Q: The target is a GIY-YIG domain-containing protein from the Bacteroidota/Chlorobiota group.

Target sequence: MFYVYIIFSESLNIYYKGFSTNIETRLIYHNSGKSPYTSKANDWELLYYLSHETKREALIEEKRLKKLNRTSIENLISKFNK

Starting antibody Fv, numbered sequentially along each chain: VH: QVQLQESGPGLVKPSQTLSLTCSFSGFPVRENGIFFGWIRQPSGKGLEWLAHILSEGDKFYNPSLKSRLTISKDTSKNQVSLKITSVTAADTAVYFCAHYNIDRLYFDYWGQGTLVTVSS VL: DIQMTQSTSSLSASVGDRVTITCRASQSVGILLNWYQQKPGKAVKLLIYNADKLQSGVPSRFSGSGSGTDYTLTISSLQQEDFATYFCQQTENNPSTFGQGTKLEIK

Structure prediction before any mutation:
């Protein structure tokens, strides 16, 4: 499975959008301070993800998420747990 | 305040399906994707992880039990369920549900457990 | 599967003692090692996550250390309420596995 996800840092007040084949390992990596883009915080929380059967589908979705404004990201997240 | 409460049949006959339910409440409103798992403890033995669920499309099972386990989540009822088919005496245990933290991979809130005995 | 071994099944100590409980993994689990406390009639409580991180609301007398295959839980000054069974857990590989537990008895 291929995962597209959104994580949030409350301390930085920012969303980060990413892609992984193993979302659990990837979240540990983000919170370890080793990732170039997320190393500024260690309070990252998973707020949204979607799994895809192909890498192509996941990468297309990742590009789409990266273009969304904050309001659209928050709307997407609000529907995830429902 | 966070609460988890297991509910189960108490006694199940061999070869039947064991059904467990966990009712949850008190989680923060912004905790999207509330995740849960099931752990059991046979009498006189240690803890055994059974399964955890992120969503209906993302479920993880202990490989040794995978063919007999089904985890599910009913968001309309704030419940997580576990089914174990074809039970034997080896399935006699205290069954716990617990909240799963995917960010750091631990179980931070547990129910008190429910005893299930498999006996004729 | 990764086997988690707690070599001591039962340990006796007095209030005020420094207590160390050990856990060994059959292969490296890095930082993905948690410690839990189980008391009769109470919900299991997370104490330490990711080898050495103290969970919110857990007294500072609890600490964790280790990496690779060898891990320890330390209680710096044992209190009456620390009578319990302690389990380590690895979350590096599926299936996640627990040690068999160490029962701490207060003299």
């Amino acid at each position: 499975m291929f995962y597209v996800y959104i994580i949030f840092s409350e301390s930085l007040n920012i969303y980060y959008k990413g892609f992984s084949t193993n979302i659990e390992t990837r979240l540990i990596y983000h919170n370890s301070g080793k990732s170039p883009y997320t190393s500024k915080a260690n309070d990252w929380e998973l707020l949204y993800y979607l799994s895809h059967e192909t890498k192509r589908e996941a990468l297309i979705e990742e590009k789409r998420l990266k273009k969304l404004n904050r309001t659209s990201i928050e709307n997407l997240i609000s529907k995830f747990n429902k | 305040q966070v609460q988890l409460q297991e509910s189960g049949p108490g006694l199940v006959k061999p070869s039947q399906t064991l059904s467990l339910t966990c009712s949850f409440s008190g989680f923060p409103v912004r905790e999207n994707g509330i995740f849960f798992g099931w752990i059991r403890q046979p009498s006189g033995k240690g803890l055994e992880w059974l399964a955890h669920i992120l969503s209906e499309g993302d479920k993880f099972y202990n490989p040794s039990l995978k063919s007999r386990l089904t985890i599910s989540k009913d968001t309309s009822k704030n419940q997580v369920s576990l089914k174990i088919t074809s039970v034997t005496a080896a399935d006699t245990a205290v069954y716990f549900c617990a909240h799963y933290n995917i960010d750091r991979l631990y179980f931070d809130y547990w129910g008190q457990g429910t005893l299930v005995t498999v006996s004729s | 599967d990764i086997q988690m071994t707690q070599s001591t099944s039962s340990l006796s100590a007095s209030v005020g003692d420094r207590v160390t409980i050990t856990c060994r993994a059959s292969q490296s689990v890095g930082i993905l090692l948690n410690w839990y406390q189980q008391k009769p009639g109470k919900a299991v409580k997370l104490l330490i996550y990711n080898a050495d991180k103290l969970q919110s609301g857990v007294p500072s007398r609890f600490s964790g250390s280790g990496s690779g295959t060898d891990y320890t839980l330390t209680i710096s000054s044992l209190q009456q309420e620390d009578f319990a069974t302690y389990f380590c857990q690895q979350t590096e590989n599926n299936p996640s596995t627990f040690g068999q537990g160490t029962k701490l008895e207060i003299k």

A: Each effect described rests on how a predicted interface is rated, so structures and outcomes alike are computed, not measured.

Q: What does heavy Asp103Asn do?

A: It scores about level with the parent sequence and is not kept. In CDR-H3, both aspartate and asparagine rest against target Glu45 and hydrogen-bond to the backbone of target Leu46. The neutral amide adds a hydrogen bond to Glu45, but heavy Arg104 loses its packing against target Asn31, so gain and loss may cancel.

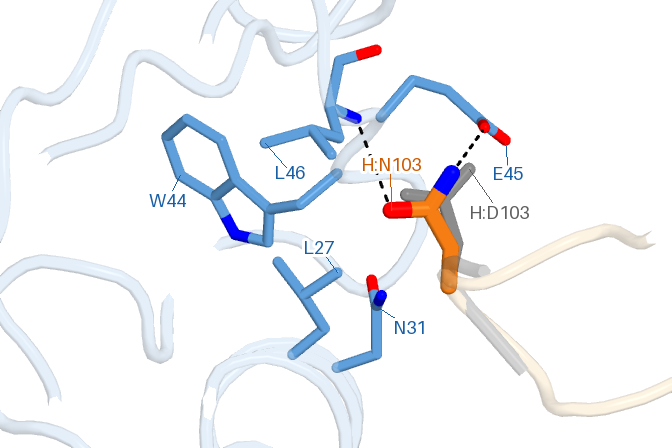
Heavy Asp103Asn is shown with the old side chain in gray, the new one in orange, and target residues including Asn31, Glu45 and Leu46 in blue. The close-ups each come from a single predicted structure, whose polar contacts are dashed; the text goes by what most predictions agree on, which may be fewer bonds.

Q: How does heavy Gly57Arg fare?

A: This variant ranks better and becomes the parent sequence. The glycine in CDR-H2 has no lasting contact with the target, whereas arginine reaches the backbone of Ser51, on a target strand, and hydrogen-bonds to it. That added bond plausibly accounts for the gain.

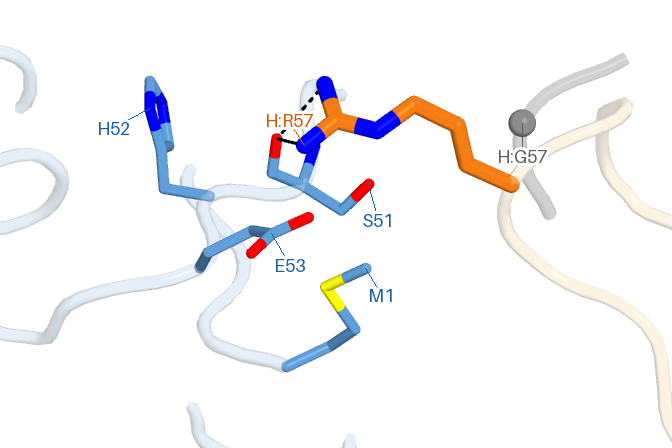
Heavy Gly57Arg appears beside target Met1, Ser51, His52 and Glu53.

Q: What about heavy Val29Leu + Asp58Leu?

A: The pair scores far below the parent sequence and is dropped. Heavy Val29, in CDR-H1, makes no consistent target contact, but heavy Asp58, in CDR-H2, hydrogen-bonds to target Tyr3, Tyr49 and Ser51 and lies against both tyrosines. The variant cannot be placed reliably on the target. Leucine's inability to form those bonds is a likely cause, though the two replacements are not separated.

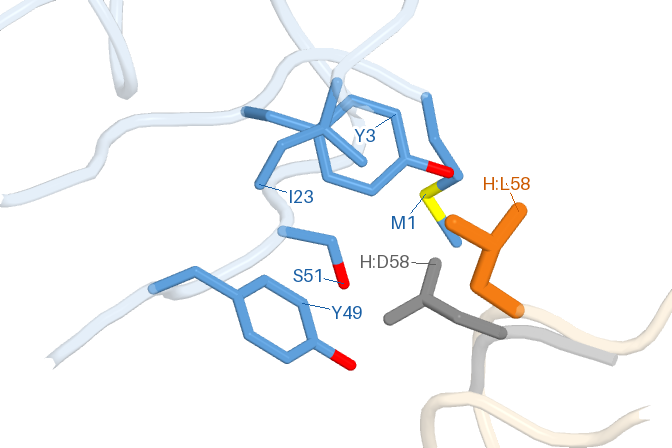
Heavy Asp58Leu is overlaid on the parent's pose, near target Tyr3, Tyr49 and Ser51.

Q: And heavy Arg30Ser + Arg57Leu?

A: It ranks worse, so both arginines stay. Heavy Arg30, in CDR-H1, forms a salt bridge with target Glu45, while serine keeps no regular contact. Leucine at heavy 57 only grazes target Ser51, where arginine bonds to the backbone. Either lost polar contact could explain the decline.

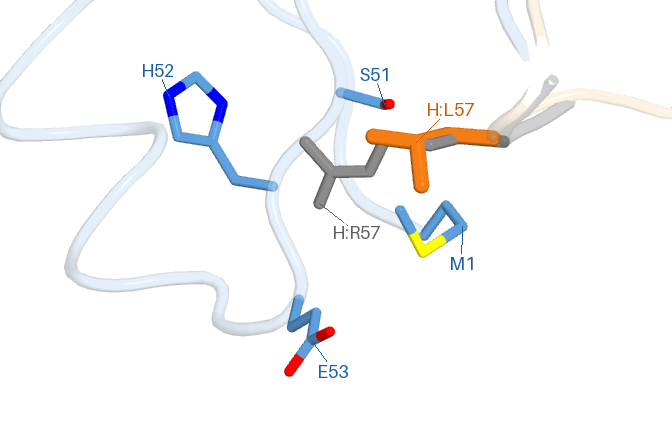
Heavy Arg57Leu is drawn with target Met1, Ser51, His52 and Glu53.

Q: What happens with heavy Gly33Ser?

A: The ranking is essentially unchanged, and glycine remains. In the parent sequence this CDR-H1 residue just brushes target Phe80 and Asn81. Serine hydrogen-bonds to the backbone of target Leu46, but heavy Glu31 now lies close to target Glu45, and repulsion between the two acids may offset the new bond.

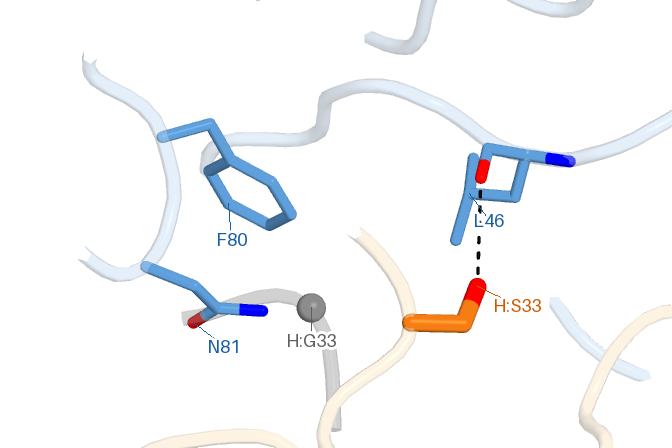
Heavy Gly33Ser is shown near target Leu46, Phe80 and Asn81.

Q: How does heavy Leu105Tyr compare?

A: It is predicted to destabilize the complex greatly and is set aside. This CDR-H3 leucine sits against Glu24 and Ile28 on a target helix. With tyrosine, no dependable binding arrangement emerges, which suggests that a longer, rigid ring fits poorly against that helix.

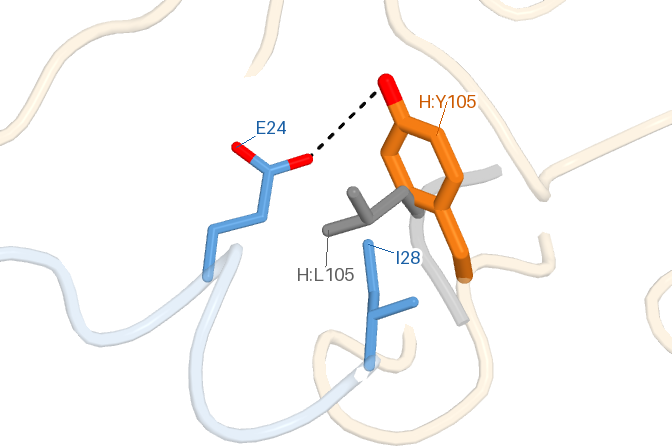
Heavy Leu105Tyr appears with target Glu24 and Ile28.

Q: What comes of heavy Val29Gln + Asp58Ile?

A: This variant ranks far worse, leaving the parent sequence in place. Its position on the target is too uncertain for contacts to be read. Heavy Val29 has no regular contact to lose, whereas isoleucine cannot reproduce the bonds from heavy Asp58 to target Tyr3, Tyr49 and Ser51. That points toward position 58, although glutamine could also disturb CDR-H1.

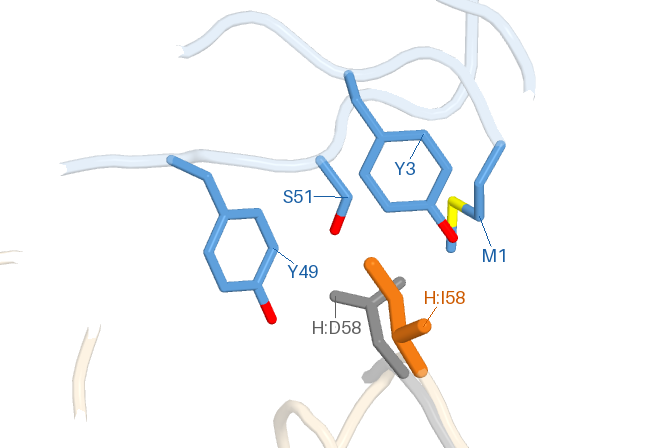
Heavy Asp58Ile is superimposed on the parent's pose, beside target Met1, Tyr3, Tyr49 and Ser51.

Q: And heavy Ile102Arg?

A: Arginine scores far below isoleucine and is not adopted. Heavy Ile102, in CDR-H3, nestles against target Glu24, Leu27 and Leu46, spanning a helix and a strand. The variant has no trustworthy placement. Despite the nearby glutamate, a long, charged side chain probably suits the two target leucines poorly.

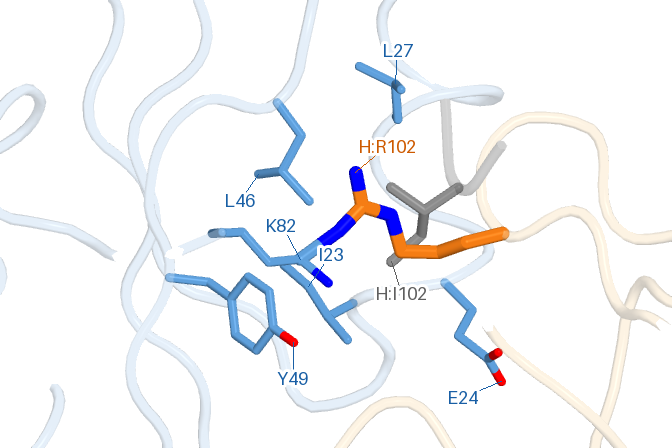
Heavy Ile102Arg is drawn among target residues including Glu24, Leu27, Leu46 and Tyr49.

Q: What does heavy Asp58Phe do?

A: A large destabilization of the complex is predicted, so aspartate stays. Phenylalanine offers no side-chain hydrogen bonds to target Tyr3, Tyr49 or Ser51, and the binder's placement becomes uncertain. Here a replacement at heavy 58 is enough by itself, suggesting that these target hydroxyls favor a small acceptor over a hydrophobic ring.

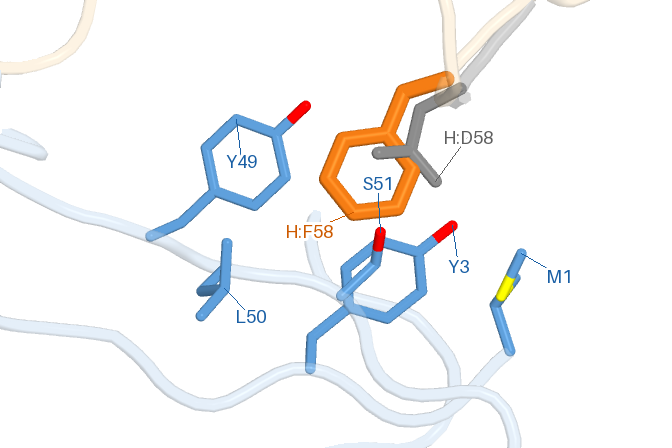
Heavy Asp58Phe is laid onto the parent's pose, near target Tyr3, Tyr49, Leu50 and Ser51.

Q: How does heavy Arg104Lys turn out?

A: It ranks worse and is discarded. The CDR-H3 arginine leans on target Asn31 and hydrogen-bonds to the backbone of target Asn42. Lysine loses both contacts and merely skims target Ile28, while heavy Asp103 comes close to the like-charged target Glu45. Arginine's reach and flat guanidinium group seem to matter beyond its charge.

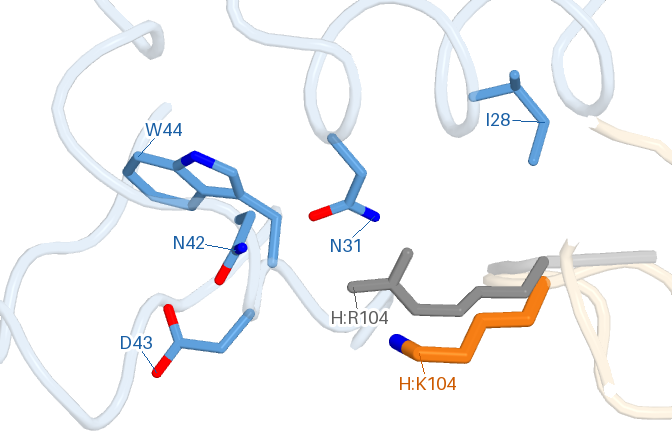
Heavy Arg104Lys is shown with target Ile28, Asn31, Asn42, Asp43 and Trp44.

Q: What about heavy Asp103Asn on the current parent sequence, which carries heavy Arg57?

A: It scores above the parent sequence and is carried forward. Both residues pack against target Glu45 and bond to the backbone of target Leu46. Removing a negative charge beside Glu45 may help, but the same replacement makes little difference without heavy Arg57, and the contacts do not explain why the outcomes differ.

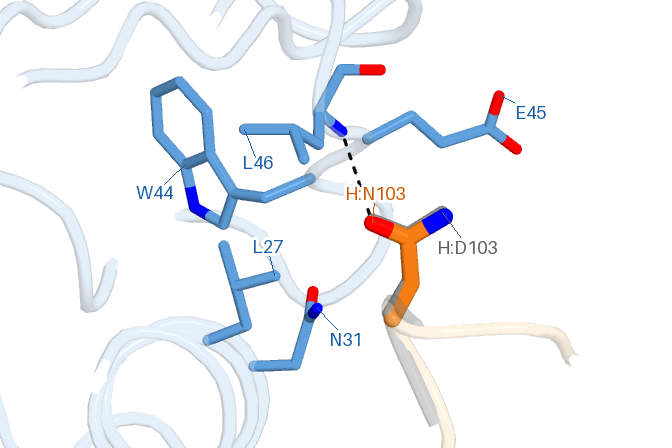
Heavy Asp103Asn appears beside target Leu27, Asn31, Trp44, Glu45 and Leu46.

Q: What is the effect of heavy Gly33Asp?

A: The variant ranks far worse and is not retained. Glycine only brushes target Phe80, while aspartate presses against it. Since serine is tolerated here, the likely cost is stripping water from a charged group to place it against a nonpolar ring.

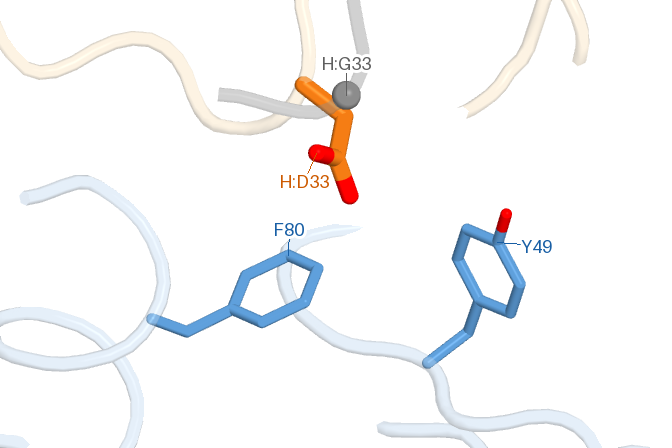
Heavy Gly33Asp is drawn with target Tyr49 and Phe80.

Q: And heavy Asn32Tyr?

A: It scores far below the parent sequence, so asparagine is kept. Heavy Asn32, in CDR-H1, rests on target Phe80 and hydrogen-bonds to its backbone. Tyrosine holds no consistent target contact, perhaps because its bulky ring cannot fit where the short amide makes that bond.

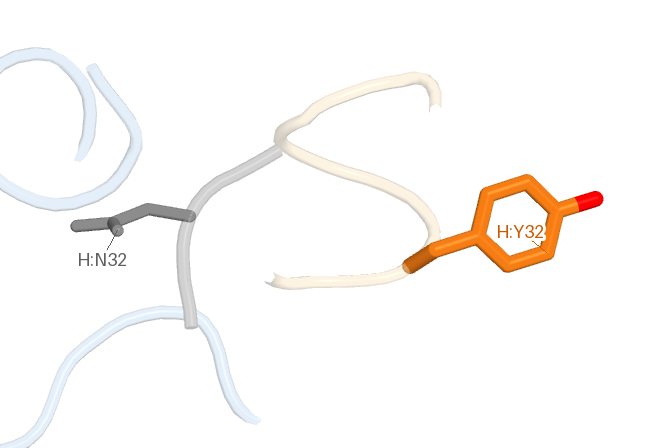
Heavy Asn32Tyr is shown with the old binder laid onto the new pose and no target residue close enough to draw.

Q: How does heavy Asp58Tyr + Tyr100Lys fare?

A: Together they are predicted to destabilize the complex severely, and neither is kept. The variant replaces both the carboxylate that bonds to target Tyr3, Tyr49 and Ser51 and the CDR-H3 tyrosine that packs against and hydrogen-bonds to target Glu24. Lysine could in principle pair with Glu24, but there is no reliable arrangement in which to check, and each replacement's share of the loss is unknown.

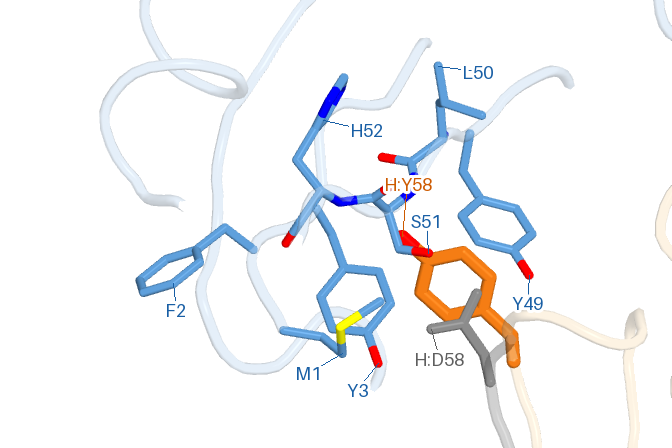
Heavy Asp58Tyr is overlaid on the parent's pose, among target residues including Tyr3, Tyr49 and Ser51.

Q: What happens with heavy Gly33Leu + Ser55Gln?

A: This pair is predicted to stabilize the complex and joins the parent sequence. Where glycine hardly meets target Phe80, leucine packs against target Leu46, Leu47, Phe80 and Asn81. In CDR-H2, heavy Ser55 hydrogen-bonds to target Tyr49; glutamine makes hydrogen bonds involving its own backbone and that of Tyr49, and lies against Tyr49 and Phe80. Meanwhile, heavy Phe35 loses contact with target Leu46, and heavy Asp58 loses its bond to target Tyr3. Fuller coverage of this largely nonpolar patch probably outweighs those losses, but neither replacement can be credited alone.

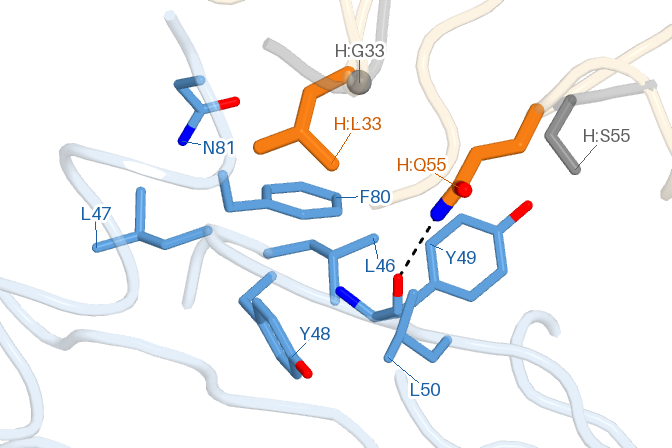
Heavy Gly33Leu + Ser55Gln is shown with target residues including Leu46, Leu47, Tyr49, Phe80 and Asn81.

Q: Which design ranks best overall?

A: The one carrying heavy Gly33Leu + Ser55Gln + Gly57Arg + Asp103Asn. It scores far above the start, and its interface is predicted with confidence.

Its sequence is: VH: QVQLQESGPGLVKPSQTLSLTCSFSGFPVRENLIFFGWIRQPSGKGLEWLAHILQERDKFYNPSLKSRLTISKDTSKNQVSLKITSVTAADTAVYFCAHYNINRLYFDYWGQGTLVTVSS VL: DIQMTQSTSSLSASVGDRVTITCRASQSVGILLNWYQQKPGKAVKLLIYNADKLQSGVPSRFSGSGSGTDYTLTISSLQQEDFATYFCQQTENNPSTFGQGTKLEIK

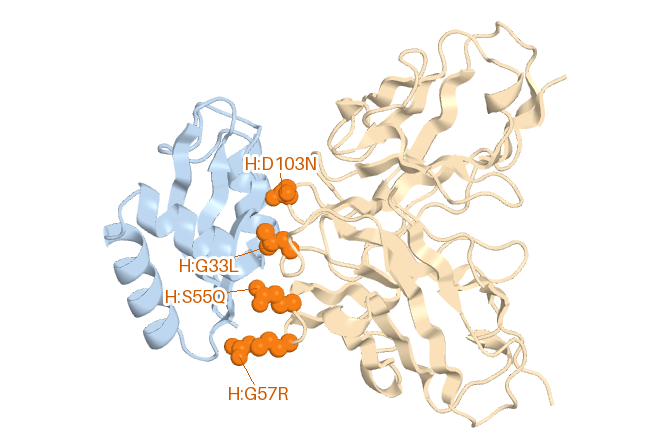
The whole final complex is shown with the target in pale blue, the binder in pale orange, and side chains that differ from the start as orange spheres.

Q: What does this target want from a binder?

A: The predictions favor an interface carried mostly by the heavy chain, with light Leu32 adding contact at target Ile28. Along the target helix bearing Glu24, Leu27 and Ile28, they favor aliphatic side chains, as in heavy Ile102 and Leu105. Heavy His52 and Tyr100 hydrogen-bond to target Glu24, though neither is varied alone.

Around target Tyr49 and Ser51, they favor a small acceptor, heavy Asp58, beside a long donor, heavy Arg57. Bonds to the target backbone also recur: heavy Asn32 to Phe80, heavy Arg104 to Asn42, and heavy Asn103 to Leu46, with that amide outranking aspartate only in the background containing heavy Arg57. Heavy Leu33 and Gln55 are favored as a pair over target Leu46, Leu47, Tyr49 and Phe80.

The predictions argue against hydrophobic or aromatic replacements at heavy 58, aspartate at heavy 33, arginine at heavy 102, tyrosine at heavy 32 or 105 and, less severely, lysine at heavy 104.